# Fitting a minibinder to a response regulatory domain

The site on this response regulatory domain-containing protein mixes charged side chains with aromatic and aliphatic ones across strands, loops and helices. A binder must cover the greasy groups while giving the polar ones partners to replace the water they lose.

Target sequence: MTRVKPFVAVVDDDTSVNRAIRRLLRSIGVAADRFGTGDELLETMRSIPSYRPACVILDVQTPVSNGLEVQKGLADYGVPVIFTTAHEGVVERDRALAAGAIAYIRRPFDDELFIKAVRAAIDLVPRE

Starting minibinder, 63 residues: MKTAEEKHREMYEETLKYVAPSSRERFIDVYEIFKAGGNPDNAMQFLIDAYKYFKKKYEERQQ

Predicted starting complex, target first:
């Protein structure tokens, strides 16, 4: 199966934050989609087999299922996760990184740090 | 006789019939992402998958 052009899914129910992250991604040529909840993303991936983001930007405090639960669901698809948060909890960060998250980034964040994490995550996706 | 572009258009328009208004903008945006990838087979596969999903959702709303 040929590789689909990489795109990123942004999961955050704060529409202003979600749009700001997508604008940053667009400024470096990365296509992005949006979800208000991680459960919507997981349903889309389950139901639309060709929908496979190269990376997911995930707010730790997502509605319905918390971010760590969503991360477990995404692991079934092998999709890299970058967490964002308005708050930093040491236990949550350690759990997310131990479960394989690419990065755990507090908002407001350094654009260069965020972009570096996104590029690293996209490069992890197998070619072909 | 249909070209690949006509087949894409027909599948796209048929899929749209089943997309709820609240999902329409996202569906269009994602299809544009796949088209921008430059491989029309990937865009067509997305339409086929999306058609199955949205038709199922449409039928669920009719119950």
């Amino acid at each position: 199966m040929t590789r689909v052009k990489p795109f990123v899914a942004v999961v955050d129910d704060d529409t202003s934050v979600n749009r700001a992250i997508r604008r940053l991604l667009r400024s470096i040529g990365v296509a992005a989609d949006r979800f208000g909840t991680g459960d919507e993303l997981l349903e889309t991936m389950r139901s639309i087999p060709s929908y496979r983001p190269a990376c997911v930007i995930l707010d730790v405090q997502t509605p319905v299922s918390n971010g760590l639960e969503v991360q477990k669901g995404l692991a079934d698809y092998g999709v890299p996760v970058i967490f964002t948060t308005a708050h930093e909890g040491v236990v949550e960060r350690d759990r997310a990184l131990a479960a394989g998250a690419i990065a755990y980034i507090r908002r407001p964040f350094d654009d260069e740090l965020f972009i570096k994490a996104v590029r690293a995550a996209i490069d992890l996706v197998p070619r072909e | 006789m249909k070209t690949a572009e006509e087949k894409h258009r027909e599948m796209y328009e048929e899929t749209l019939k089943y997309v709820a208004p609240s999902s329409r903008e996202r569906f269009i945006d994602v299809y544009e992402i796949f088209k921008a990838g430059g491989n029309p087979d990937n865009a067509m596969q997305f339409l086929i998958d999306a058609y199955k999903y949205f038709k199922k959702k449409y039928e669920e709303r009719q119950q």

All structures and binding outcomes here were computed predictions, with no experimental support. Each trial modified the best design so far, called the parent. Residues belong to the binder unless marked as the target's.

## The two contact helices and their connecting loop

Trial 1 combined R26K and Y53T. R26, in helix 2, formed a salt bridge with target D33 and lay against target R34 and F35, while Y53, in helix 3, rested on target E43, S47 and I48. When introduced, the pair greatly impaired predicted binding. No reliable pose emerged, so neither replacement could be singled out.

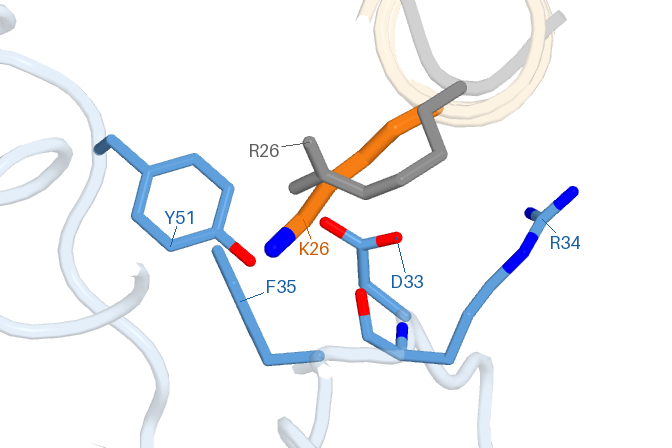
R26K is overlaid on the parent's pose near target D33, R34, F35 and Y51, with the old side chain gray, the new one orange and target residues blue. Here and below, any dashes link polar atoms that lie close in one sampled model; the text follows the consensus of the predictions, so the two can differ.

Trial 2 paired N39K with N42V. Loop residue N39 hydrogen-bonded to target T2, and N42 touched target V4. As far as predicted binding went, the pair was neutral, and the parent stayed. K39 found no steady partner and V42 leaned on target T2, suggesting that the original contacts were dispensable.

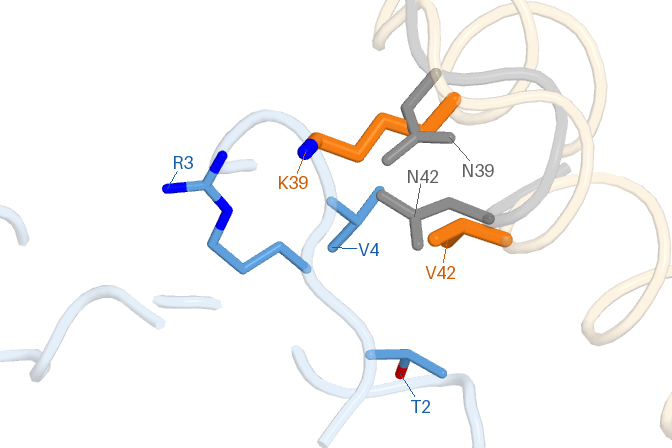
N42V and N39K are shown with target T2, R3 and V4.

Trial 3 introduced E25L and D49V. E25 formed a salt bridge with target R34, while D49 sat against target I48 and P49 and hydrogen-bonded to the backbone and side chain of target S50. The replacements sharply weakened predicted binding and left the pose uncertain, perhaps because hydrocarbon side chains could not supply those polar bonds.

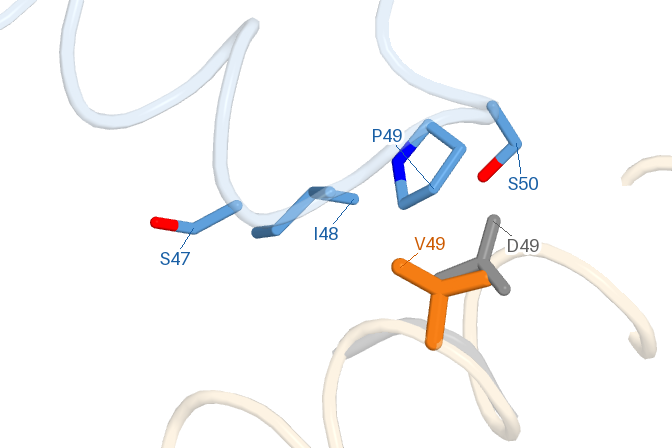
D49V is overlaid on the parent's pose beside target S47, I48, P49 and S50.

Trial 4 made D29E and Q45L. D29 paired with the positive charge of target R34, and Q45 grazed target S50. The computed binding outlook was strongly negative. Without a dependable pose, the contacts offered no explanation.

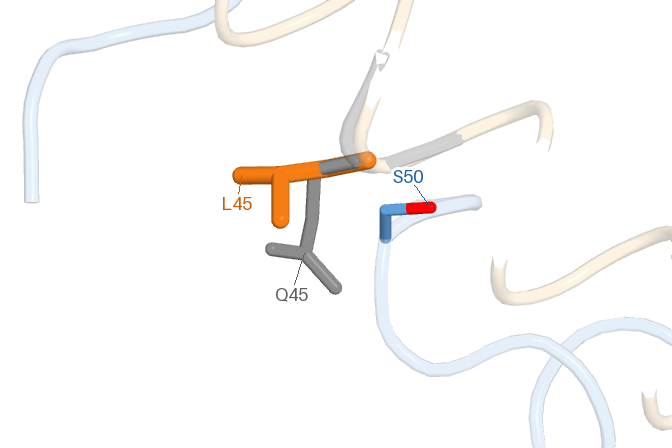
Q45L is overlaid on the parent's pose beside target S50.

Trial 5 combined F34S and Y53R. F34 covered target V4 and F7, and Y53 met target E43, S47 and I48. Predicted affinity fell steeply. The binder could not be placed reliably, possibly because too much aromatic packing had gone.

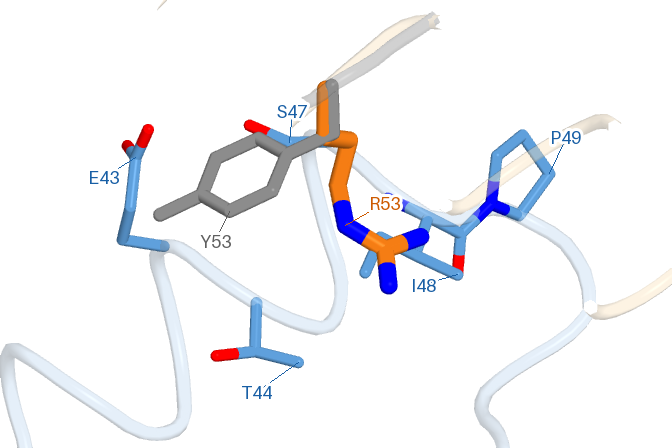
Y53R is overlaid on the parent's pose near target E43, S47 and I48.

Trial 6 joined A36Y with D49F. A36 brushed target K5, while D49 held the target loop around S50. Once both were introduced, the modelled interaction weakened greatly. No trustworthy pose remained, and either added bulk or lost hydrogen bonds could have been responsible.

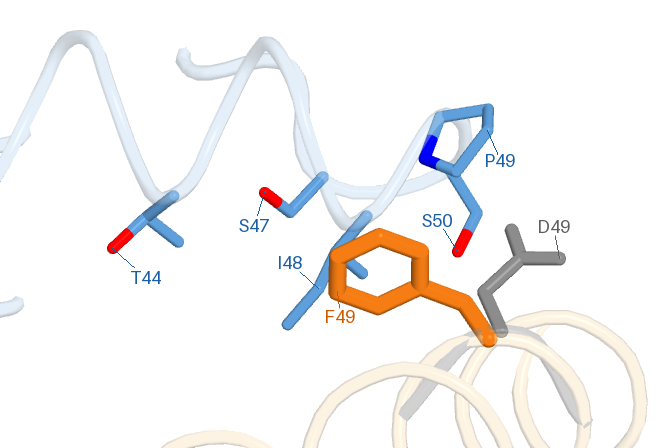
D49F is overlaid on the parent's pose near target I48, P49 and S50.

## The target's strands and flanking loops

Trial 7 made V30T and A36E. V30 lay against target D33 and Y51, and A36 skimmed target K5. Together they greatly improved predicted binding, and both were carried forward. T30 kept the packing against target Y51 and hydrogen-bonded to target D33, while E36 lightly touched target K5, R26 and A31. I33 also gained contact with target D33, and F34 with target S50 and Y51, although binder R26 lost a hydrogen bond to the target R34 backbone. Threonine plausibly offered the carboxylate a hydroxyl while keeping valine's shape, and glutamate may have suited its basic neighbors, but their contributions were not separated.

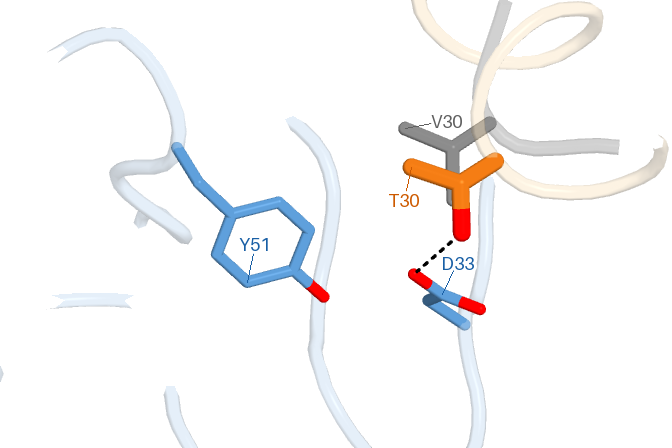
V30T is shown with target D33 and Y51.

Trial 8 tested Q45H, where glutamine only grazed target S50. For predicted binding, it was highly detrimental. Histidine made similarly faint contact, but G37 lost its backbone hydrogen bond to target K5, and N39 left target V4. The effect may therefore have been indirect, through the seating of the binder.

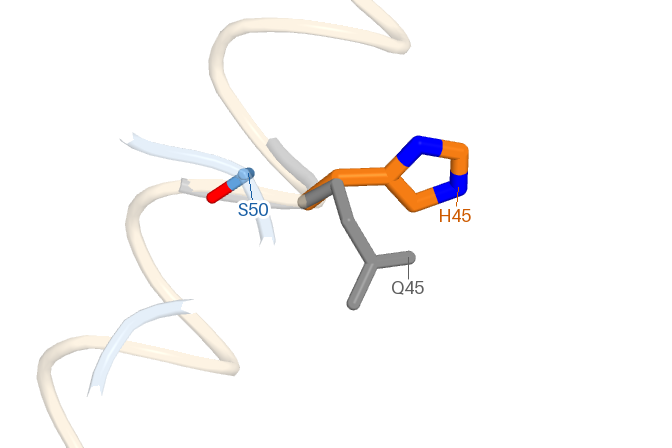
Q45H is shown beside target S50.

Trial 9 combined I33Q and Y53A. I33 packed against target F7, A31 and D33, and Y53 now hydrogen-bonded to target E43 as well as covering target S47 and I48. The pair severely weakened predicted binding. Q33 retained only target A31, A53 no longer reached target E43, and the salt bridge from D29 to target R34 disappeared. Both positions 33 and 34 lost target F7, suggesting that uncovering this ring was part of the cost.

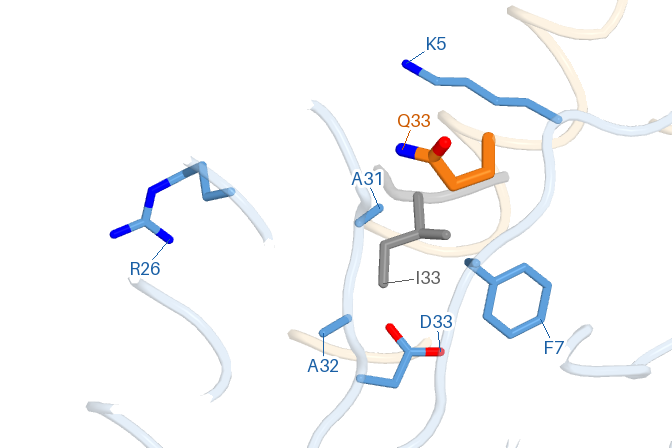
I33Q is shown with target F7, A31 and D33.

Trial 10 made G37A, where the glycine backbone hydrogen-bonded to that of target K5. The predicted outlook was much poorer. A37 merely brushed target R3, V4 and K5, without the bond, and F34 lost target S50. A methyl group probably hindered the close approach or backbone conformation that glycine allowed.

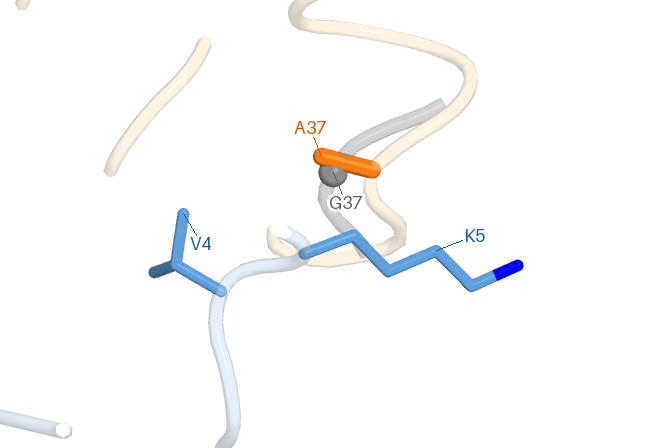
G37A is shown with target V4 and K5.

## The target loop from I48 to Y51

Trial 11 tested D49K alone, replacing the aspartate that touched target I48 and P49 and bonded to target S50. Expected affinity dropped sharply, and no reliable pose was found. Like valine and phenylalanine earlier, lysine has no side-chain hydrogen-bond acceptor, which this loop appeared to need.

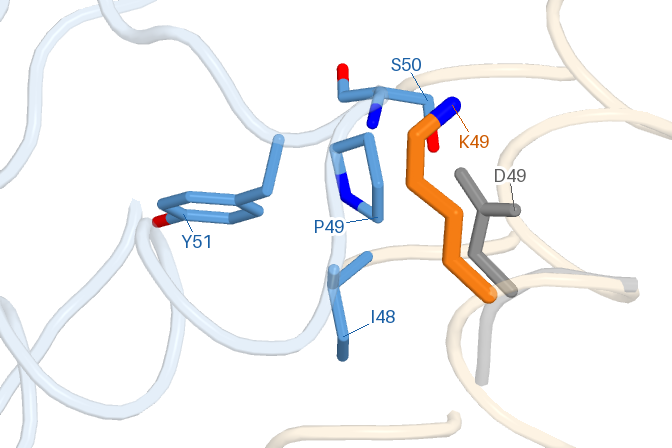
D49K is overlaid on the parent's pose beside target I48, P49, S50 and Y51.

Trial 12 paired F34H with F46W. F34 contacted target F7, S50 and Y51, and F46 rested on target I48. With both introduced, the modelled interaction persisted at about the same strength, and the parent was retained. H34 kept target F7 and Y51, while W46 met target Y51 and hydrogen-bonded through its backbone to target S50. Other rings apparently could serve here, at least together.

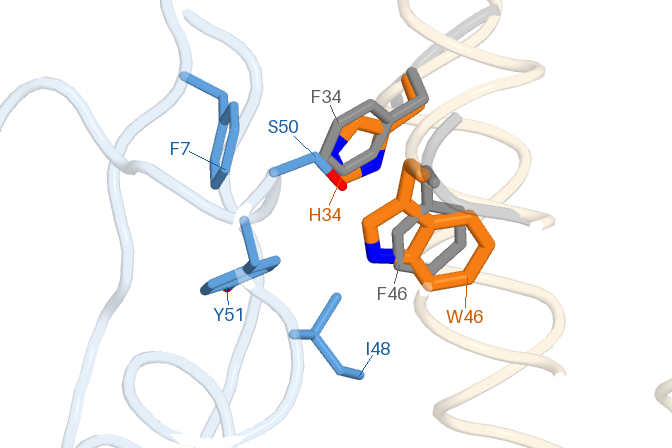
F34H and F46W are shown with target F7, I48, S50 and Y51.

Trial 13 made T30N and F46L. T30 bonded to target D33 and touched target Y51, while F46 covered target I48. In this binder, the pair greatly impaired predicted binding. The pose was unresolved, so the cause might have been the loss of threonine's shape, of the ring, or of both.

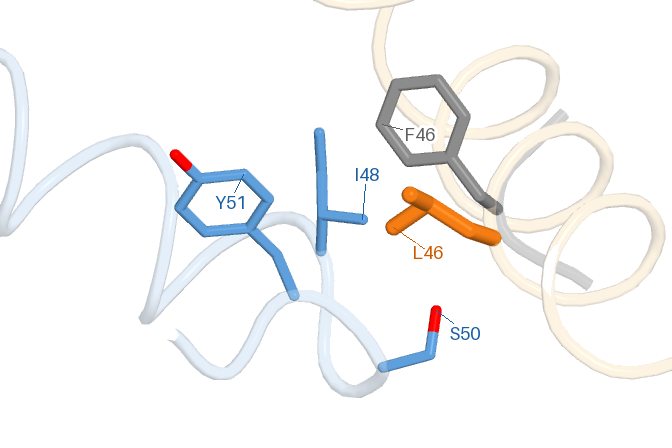
F46L is shown with target I48, S50 and Y51.

Trial 14 tested F46Y, adding a hydroxyl to the ring on target I48. As far as predicted binding went, it was neutral, and it was not kept. Y46 preserved the packing, which suggested that the hydroxyl added little.

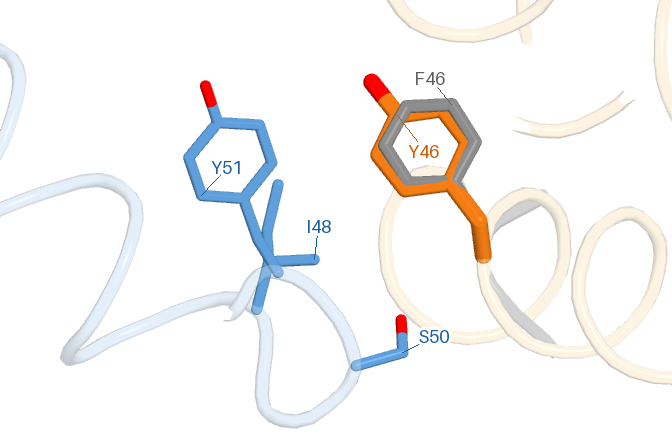
F46Y is shown with target I48, S50 and Y51.

## Along the target strand at D33 and R34

Trial 15 made R26H. The arginine formed a salt bridge with target D33 and lay against target R34 and F35. The replacement strengthened predicted binding and entered the parent. H26 kept the packing and hydrogen-bonded to target D33 and the target R34 backbone. A largely neutral histidine may have satisfied these partners without placing a positive charge beside the target's arginine.

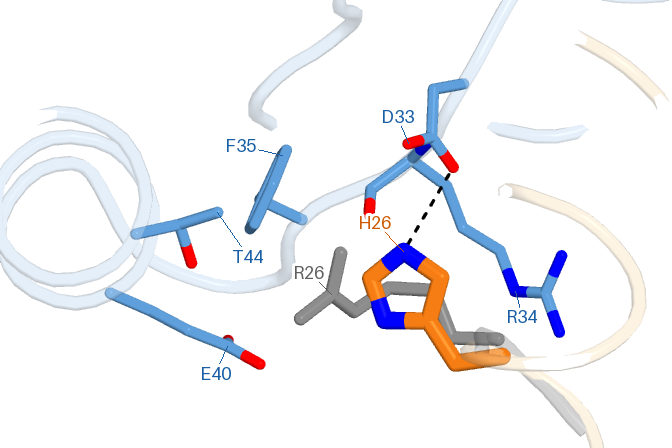
R26H is shown with target D33, R34 and F35.

Trial 16 combined R9E and I33V. R9, in helix 1, had no steady target contact, while I33 touched target F7, A31 and D33. The computed outlook was negative. E9 also found no partner, and V33 lost target A31. Valine may have filled the space less well, although an indirect effect of the charge reversal could not be excluded.

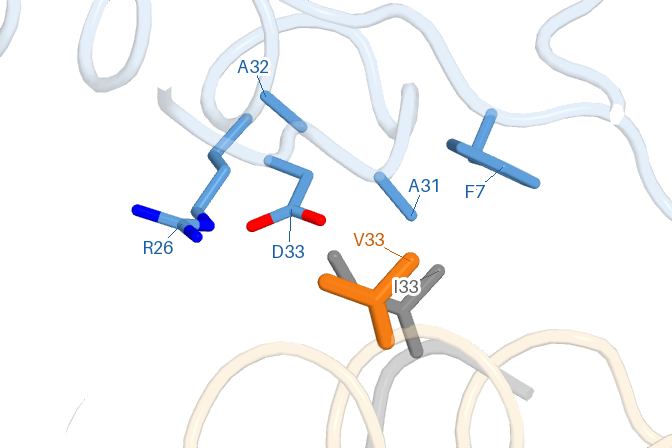
I33V is shown with target F7, A31 and D33.

Trial 17 tested D29E alone at the salt bridge with target R34. It left predicted affinity about as it was and was not adopted. E29 kept the bridge but approached the like charge of target D33. This tolerance, though seen in a later parent, pointed to Q45L as the likelier problem in trial 4.

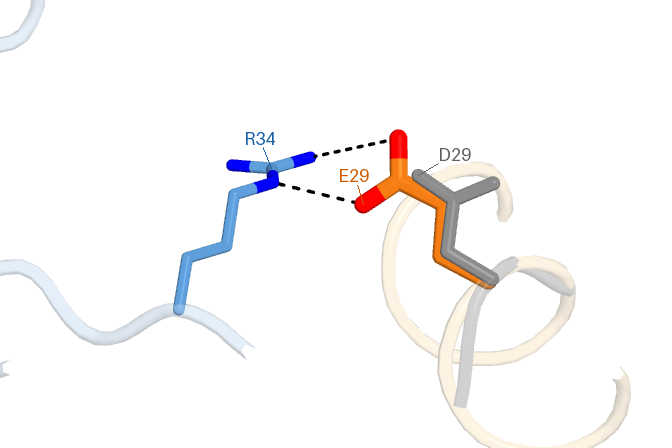
D29E is shown with target R34.

## The whole interface

The best design came from trial 15 and carried R26H, V30T and A36E. Its predicted binding was far better than the starting design's, and its confidently modelled interface included a salt bridge from E36 to target R26.

Final sequence: MKTAEEKHREMYEETLKYVAPSSREHFIDTYEIFKEGGNPDNAMQFLIDAYKYFKKKYEERQQ

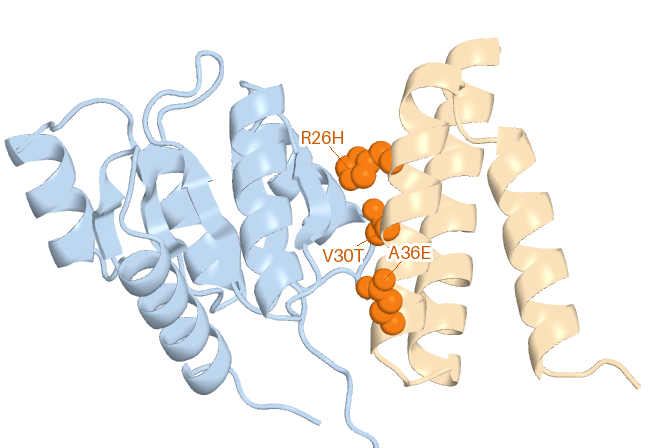
The final complex shows the target in pale blue, the binder in pale orange and the changed side chains as orange spheres.

Along the target strand at D33 and R34, the predictions favored compact hydrogen-bonding side chains, H26 and T30, with either acidic residue at position 29. They favored E36 near the target's basic residues, though its gain was seen only together with T30. Over target F7, I48 and Y51, they favored isoleucine at 33 and rings at 34, 46 and 53, with some freedom of ring type at 34 and 46. D49 supplied the hydrogen bonds to target S50.

The clearest changes to avoid were a methyl group at G37, lysine at D49 and histidine at Q45, despite that position's faint contact. Paired replacements also argued against shortening I33 or making it polar, removing the rings, or making position 49 hydrophobic.